Scientist: How does a nanobody grip a site that mixes hydrophobic side chains with exposed loop backbone and scattered charges?

The target is an HNH endonuclease: MELPVNYNDTPFSERRAVREEYARIQEGKCSHCGAQLDGAPTAEILSKRINTRLFPENFFKWPVHLHHDHDTGMTIGAVHSTCNAVLWQYHGE

The starting nanobody is: QVQLQESGGGLVQPGGSLRLSCAASGYSIKFFRMNWVRQAPGEGREWVSGIMVILGKTYYADSVKGRFTIARDNVKNTLYLLMDSLKSDDTAVYYCARSFGGFFGKPKYDYWGQGTQVTVSS

Modelled complex:
């Protein structure tokens, strides 16, 4: 599989495969916090306040997200849902 | 197995230039955050520059902005630091390191190179 891909051009049915390939490349680690994707983010990430109006409960339904650049749509990596919210809220990513 | 090997250090006069290289093996740098970190004699380690390789987004410590350029070659799997307008207080061992979370807090480094010596003296 060639990566990165454009998130906006990737059919929903293919997004799981893309996310899983990033997870494999990343050695099972979140590309943002470095903790295992199948576990909790780091304590630093968990200490961040999250605006629940921007990130309602259903945003966290799936624990691992396919992070992508909002300007270009290009995929970046697999991250915890909490890390994705922190990236967006604090850093515009 | 992950290995990072720096090269290109040396002795240079103030105002001079050097290009450091960091050859990576055991993984593709394309998918990771890569950094240059330096350590002057008797000092702690100081973050110098970082790159989110997949996007090509670059970051610099204030002390080196405008003088240093971080770059990469994904085909050669190699990270570079182009250093211009070198000063005596740039004298240090320079390490490349792989990290997580390096944009927005203290980076978590998981792999380090052995370092390359840069000496700036008249």
């Amino acid at each position: 599989m060639e990566l990165p891909v454009n998130y906006n051009d990737t059919p929903f049915s293919e997004r799981r495969a893309v996310r899983e390939e990033y997870a494999r490349i990343q050695e099972g680690k979140c590309s943002h916090c470095g903790a295992q994707l199948d576990g909790a983010p780091t304590a630093e990430i968990l200490s961040k306040r999250i605006n629940t109006r921007l990130f309602p409960e259903n945003f966290f339904k799936w624990p691992v997200h396919l992070h992508h650049d909002h300007d270009t749509g290009m995929t970046i990596g697999a991250v915890h849902s909490t890390c994705n919210a922190v990236l967006w809220q604090y850093h515009g990513e | 197995q992950v290995q990072l090997q720096e090269s290109g250090g040396g002795l240079v006069q103030p105002g001079g230039s050097l290009r450091l290289s960091c050859a990576a093996s055991g993984y593709s740098i394309k998918f990771f955050r890569m950094n240059w970190v330096r350590q002057a004699p008797g000092e702690g380690r100081e973050w110098v520059s970082g790159i989110m390789v997949i996007l090509g987004k670059t970051y610099y410590a204030d002390s080196v902005k405008g003088r240093f350029t971080i770059a990469r070659d994904n085909v050669k799997n190699t990270l570079y630091l182009l250093m211009d307008s070198l000063k005596s207080d740039d004298t240090a061992v320079y390490y490349c390191a792989r990290s997580f979370g390096g944009f927005f807090g203290k980076p978590k480094y998981d792999y380090w190179g052995q370092g390359t010596q840069v000496t700036v003296s008249s």

Colleague: It has to bury nonpolar surface while giving polar groups partners. Every structure and effect here is computed rather than measured, with outcomes resting on a prediction model's rating of the interface. Numbering runs sequentially along each chain, without an antibody scheme, and each variant is compared with its parent, the best design so far.

Scientist: What about changing binder valine 53 to alanine and isoleucine 54 to valine, in CDR2?

Colleague: Val53 has no steady contact, while Ile54 rests against target Pro4, Tyr22 and Ile76. Predicted binding is about unchanged, so the parent stays. Ala53 grazes Ile76, Val54 loses Tyr22, and binder Arg33 loses its hydrogen bond to target Ser31, suggesting that neither lost contact is essential.

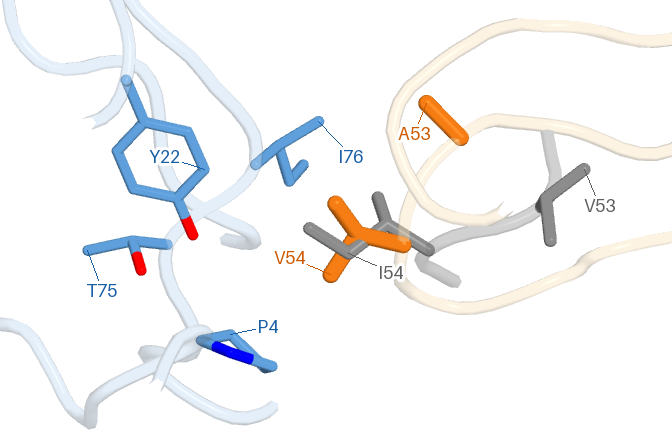
Isoleucine 54 to valine and valine 53 to alanine (old gray, new orange), with target Pro4, Tyr22, Thr75 and Ile76 (blue). The close-ups each come from a single predicted structure, whose polar contacts are dashed; the text follows the consensus of the predictions, so the two can differ.

Scientist: And leucine 55 to asparagine with arginine 98 to lysine?

Colleague: Leu55 covers target Asp69 and Ile76; Arg98, in CDR3, pairs with target Glu27 near Lys29. Predicted binding is far weaker, with no reliable pose. Polar asparagine may suit Ile76 poorly, though lysine's shorter reach could also matter.

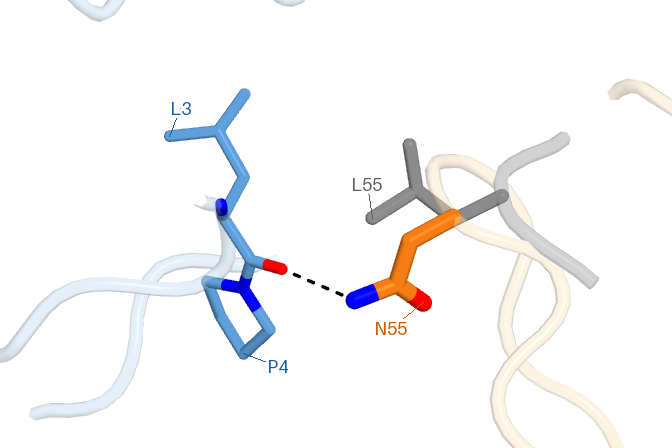
Leucine 55 to asparagine, parent overlaid, with target Leu3 and Pro4.

Scientist: Arginine 98 to threonine with glycine 101 to alanine?

Colleague: Arg98 makes that salt bridge, and Gly101 hydrogen-bonds to target His32, backbone to backbone. The calculation strongly disfavors the pair and cannot place the binder confidently. Threonine cannot form the salt bridge, which may contribute.

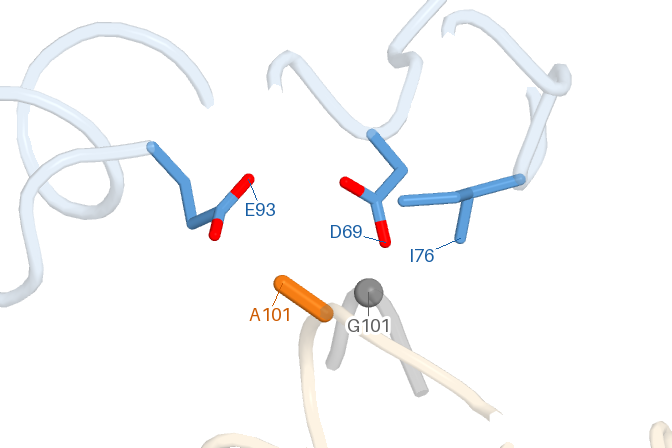
Glycine 101 to alanine, parent overlaid, with target Asp69, Ile76 and Glu93.

Scientist: How about phenylalanine 100 to leucine and aspartate 110 to asparagine, both in CDR3?

Colleague: Phe100 lies across target Lys29, Ser31, Cys33 and Gly34; Asp110 pairs with Lys29 but sits near like-charged Glu27. Predicted binding drops sharply, and the pose is uncertain. Less loop coverage and the missing charge are both plausible causes.

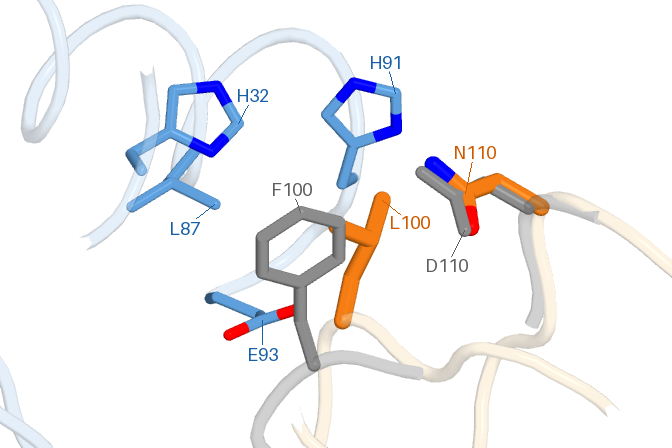
Phenylalanine 100 to leucine and aspartate 110 to asparagine, parent overlaid, with target His32, Leu87, His91 and Glu93.

Scientist: Suppose phenylalanine 100 to leucine comes with lysine 30 and phenylalanine 31 both changed to tryptophan?

Colleague: In CDR1, Lys30 hydrogen-bonds to the backbone of target Leu3, and Phe31 nestles against Leu3, Tyr22 and Ile25. Predicted binding is much weaker, without a dependable pose. Two bulky rings might crowd that patch, or Leu100 might be responsible.

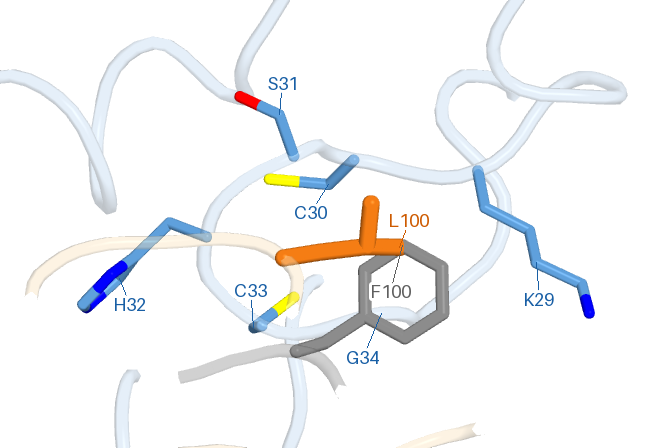
Phenylalanine 100 to leucine, with target Lys29 through Gly34.

Scientist: And arginine 33 to phenylalanine, phenylalanine 100 to leucine and aspartate 110 to glutamate?

Colleague: Arg33 bonds to the backbone of target Ser31, Phe100 covers that loop, and Asp110 pairs with its Lys29. This is heavily disfavored by the calculation. The binder shifts: Phe33 has no steady partner, Leu100 reaches only Gly34, and Glu110 just brushes Lys29. Branched leucine probably covers the loop less well than a flat ring.

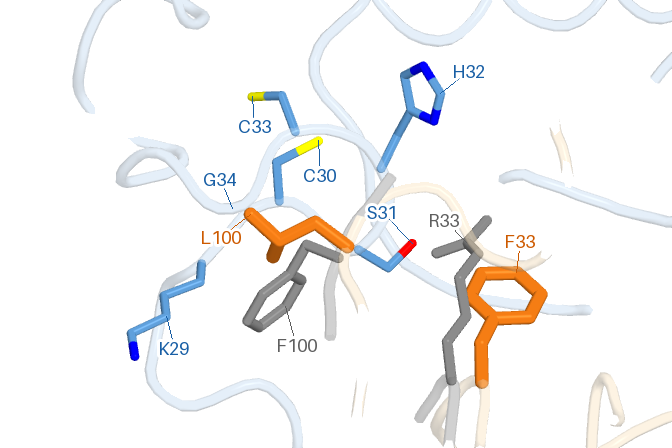
Phenylalanine 100 to leucine and arginine 33 to phenylalanine, with target Lys29 through Gly34.

Scientist: Phenylalanine 100 to aspartate with glycine 101 to glutamine?

Colleague: Both original residues hold that target loop, one by its ring and one by its backbone. Predicted binding is far weaker, and no trustworthy pose emerges. Aspartate is small and costly to bury, a likely handicap here.

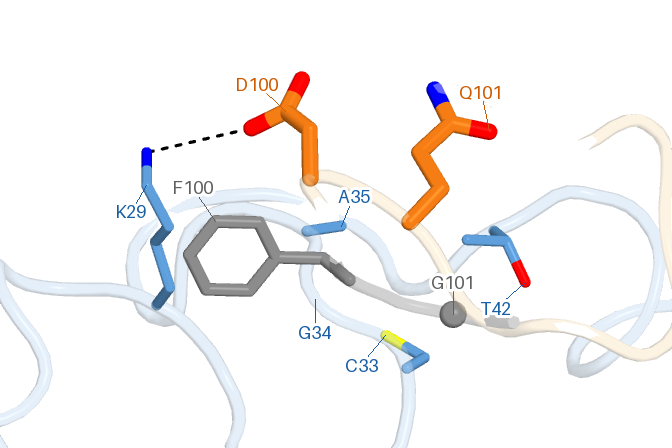
Phenylalanine 100 to aspartate and glycine 101 to glutamine, parent overlaid, with target Lys29, Cys33 and Gly34.

Scientist: What of isoleucine 54 to valine, lysine 57 to serine and phenylalanine 100 to tyrosine?

Colleague: Ile54 meets the patch around target Pro4, Lys57 pairs with target Glu93, and Phe100 covers the loop. The calculation strongly disfavors this variant, leaving its placement unresolved. Since Val54 is tolerated alongside Ala53, the lost charge or tyrosine's hydroxyl seems the likelier cause.

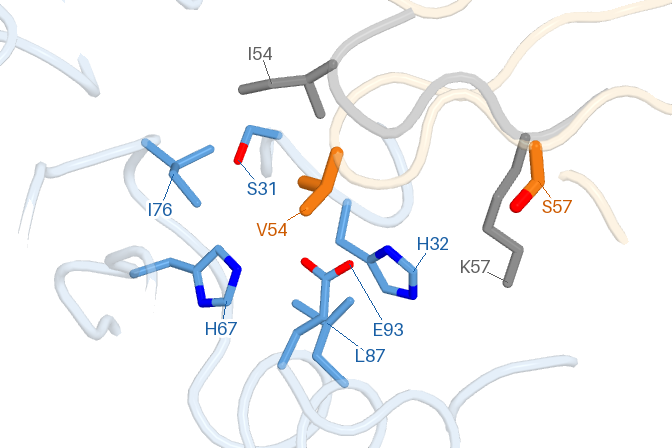
Isoleucine 54 to valine and lysine 57 to serine, parent overlaid, with target Ser31, His32, Ile76 and Glu93.

Scientist: Leucine 55 to valine and lysine 57 to aspartate?

Colleague: Leu55 touches target Asp69 and Ile76, and Lys57 bridges to Glu93. Predicted binding is weaker. Val55 keeps only Ile76, while Asp57 loses the bridge and sits near Asp69, so reduced packing and charge repulsion may both contribute.

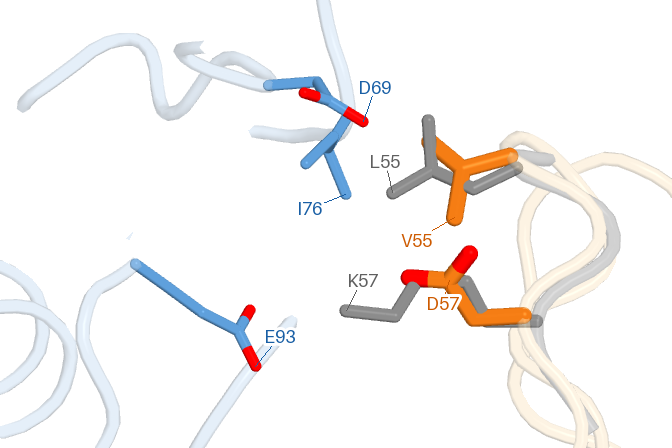
Leucine 55 to valine and lysine 57 to aspartate, with target Asp69, Ile76 and Glu93.

Scientist: And arginine 33 to leucine, phenylalanine 100 to tryptophan and phenylalanine 104 to leucine?

Colleague: Arg33 bonds to target Ser31, Phe100 covers the loop, and Phe104 leans on target His91 and Glu93. Predicted binding is stronger, and this becomes the parent. Trp100 spans target Lys29, Cys30, Ser31 and Gly34, Leu104 keeps His91, and Leu33 has no steady contact. The broader ring may fit the loop better, but its effect is not isolated.

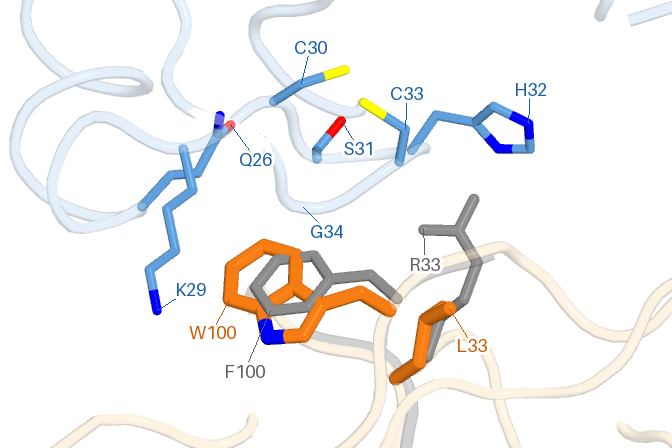
Phenylalanine 100 to tryptophan and arginine 33 to leucine, with target Gln26 and Lys29 through Gly34.

Scientist: What about leucine 104 back to phenylalanine, with aspartate 110 to asparagine?

Colleague: Leu104 touches target His91, and Asp110 lies near target Glu27, now without its salt bridge. Predicted binding falls steeply, with no reliable pose. The contacts don't explain this, since removing a like charge should help.

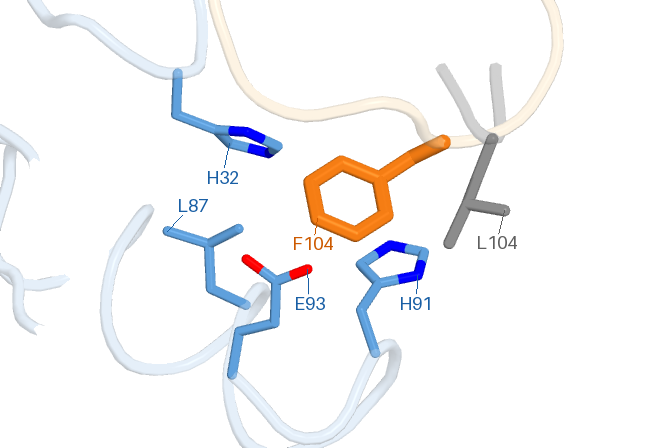
Leucine 104 to phenylalanine, with target His32, Leu87, His91 and Glu93.

Scientist: Glycine 101 to histidine with lysine 108 to histidine?

Colleague: Gly101 bonds to the backbone of target His32, while Lys108 skims target Cys33, Thr42 and Glu44. The calculation favors this variant, making it the parent. His101 now bonds to target Ser31 and binder Gly102 to His32, both backbone to backbone. Binder Trp100 gains target Gln26, and binder Phe103 meets Cys33. His108 has no steady partner, and the Arg98 salt bridge and Leu104 contact disappear. The rearranged backbone pairing plausibly outweighs those losses, though either substitution could drive it.

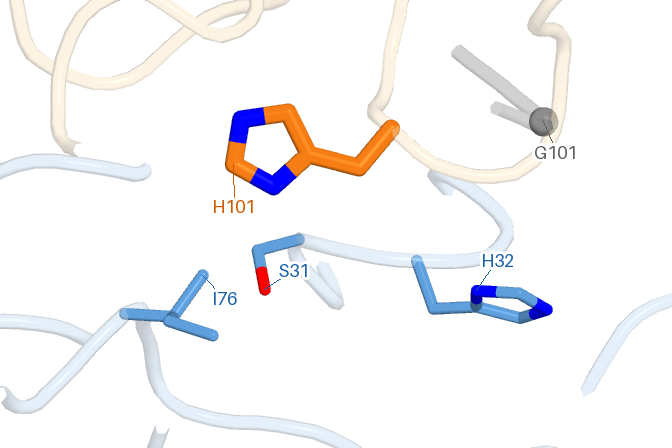
Glycine 101 to histidine, parent overlaid, with target Ser31, His32 and Ile76.

Scientist: How about lysine 30 to leucine and glycine 102 to threonine?

Colleague: Both bond to target backbone, Lys30 at Leu3 and Gly102 at His32. Predicted binding is much weaker. Those bonds give way to glancing contacts; binder Trp100 also loses target Cys30, Phe103 loses Cys33, and Lys106 loses its salt bridge with Glu44. Leucine's side chain cannot donate a hydrogen bond, and threonine may distort CDR3.

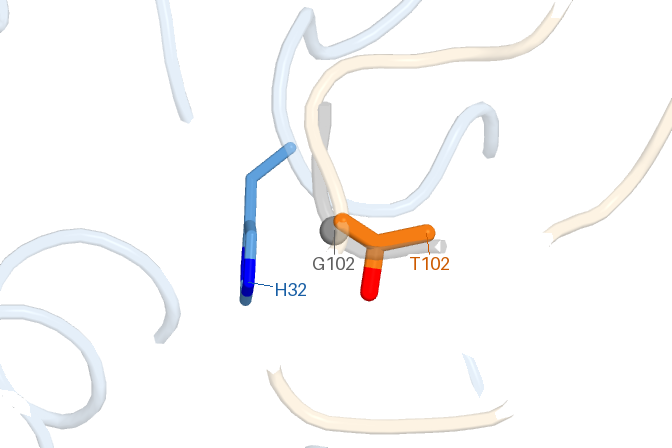
Glycine 102 to threonine, with target His32.

Scientist: Lysine 30 to valine and tryptophan 100 to aspartate?

Colleague: Lys30 holds target Leu3, and Trp100 spreads over target Gln26 and the adjoining loop. The pair is strongly disfavored by the calculation, with no settled placement. Losing both a hydrogen-bond donor and a broad ring probably loosens two anchors.

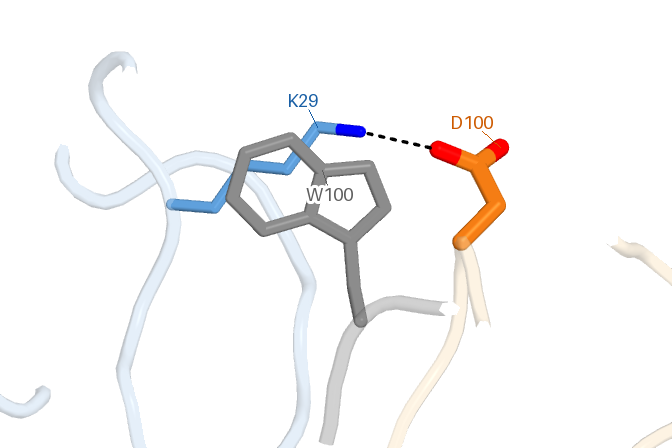
Tryptophan 100 to aspartate, parent overlaid, with target Lys29.

Scientist: And lysine 57 to tyrosine, histidine 101 to tryptophan and glycine 102 to asparagine?

Colleague: In this parent, Lys57 pairs with target Asp69, while His101 and Gly102 make the backbone bonds. Predicted binding is far weaker and the pose unreliable, perhaps because the charge is gone or larger side chains disturb that pairing.

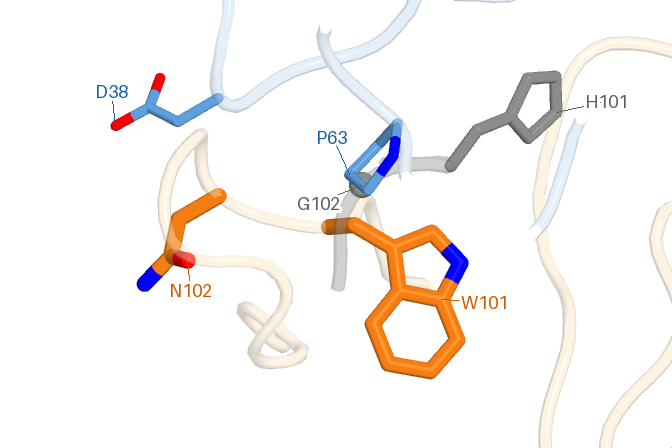
Histidine 101 to tryptophan and glycine 102 to asparagine, parent overlaid, with target Asp38 and Pro63.

Scientist: Lysine 57 to valine with glycine 102 to alanine?

Colleague: Their target partners are again Asp69 and His32. The calculation heavily disfavors this and finds no convincing pose. Position 102 may need glycine's backbone freedom, although the lost salt bridge could equally explain it.

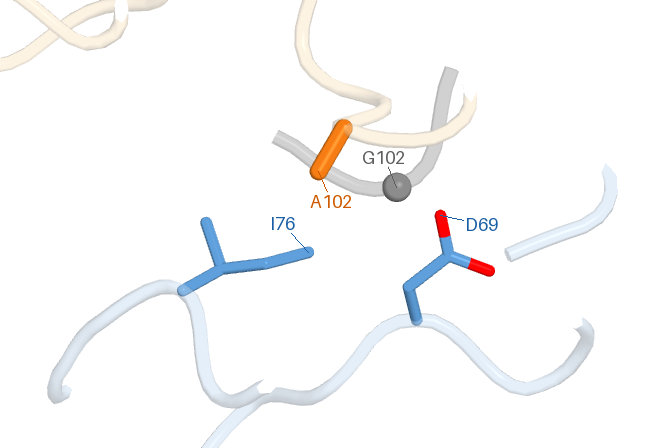
Glycine 102 to alanine, parent overlaid, with target Asp69 and Ile76.

Scientist: What if leucine 55 and tryptophan 100 both go to glutamine?

Colleague: Leu55 sits against target Asp69 and Ile76, and Trp100 against the loop. Predicted binding weakens greatly, leaving the arrangement uncertain. Flexible, polar glutamine probably replaces neither packing surface.

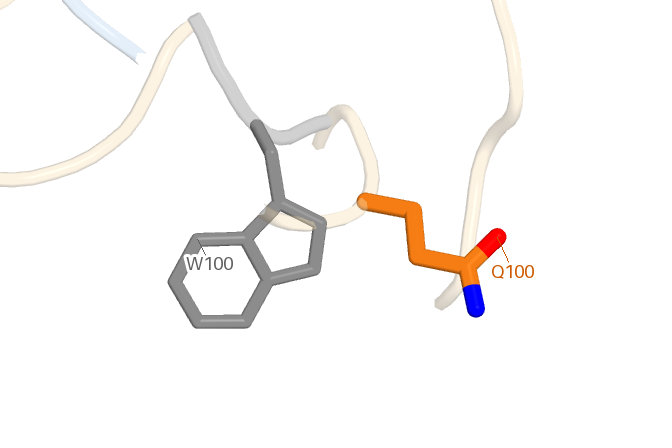
Tryptophan 100 to glutamine, parent overlaid, with no target residue close enough to draw.

Scientist: Phenylalanine 31 to leucine and lysine 106 to tyrosine?

Colleague: Phe31 contacts target Leu3, Tyr22 and Ile25; Lys106 pairs with target Glu44. Predicted binding is much weaker, without a credible pose. A poorer hydrophobic fit, the missing charge or both could be responsible.

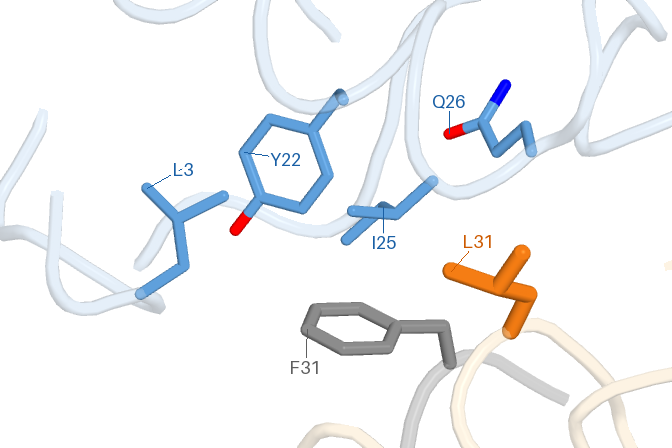
Phenylalanine 31 to leucine, with target Leu3, Tyr22, Ile25 and Gln26.

Scientist: Which design is best overall?

Colleague: The one carrying arginine 33 to leucine, phenylalanine 100 to tryptophan, glycine 101 to histidine, phenylalanine 104 to leucine and lysine 108 to histidine. Its predicted binding is far stronger than the starting nanobody's, with moderate confidence in the modelled interface.

Its sequence is: QVQLQESGGGLVQPGGSLRLSCAASGYSIKFFLMNWVRQAPGEGREWVSGIMVILGKTYYADSVKGRFTIARDNVKNTLYLLMDSLKSDDTAVYYCARSWHGFLGKPHYDYWGQGTQVTVSS

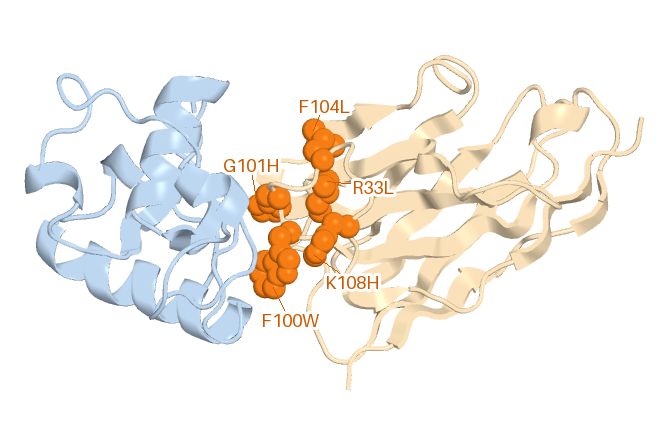
The final complex, target pale blue and binder pale orange, with substituted side chains as orange spheres.

Scientist: So what does this target want from a binder?

Colleague: The predictions favor a CDR3 that follows the target loop from Lys29 to Gly34, with a broad ring at binder position 100, backbone hydrogen bonds from His101 and Gly102, and Phe103 against target Cys33. They also favor hydrophobic binder residues Phe31, Ile54 and Leu55 over the surface formed by target Leu3, Pro4, Tyr22, Ile25 and Ile76. Binder lysines supply further polar links: Lys30 to the backbone of target Leu3, Lys57 to Asp69, and Lys106 to Glu44.

The calculation disfavors variants with smaller or more polar residues at binder position 100, polar ones at 55, a negative charge at 57, or a side chain at 102. Because the substitutions come in groups, each of these preferences remains an inference.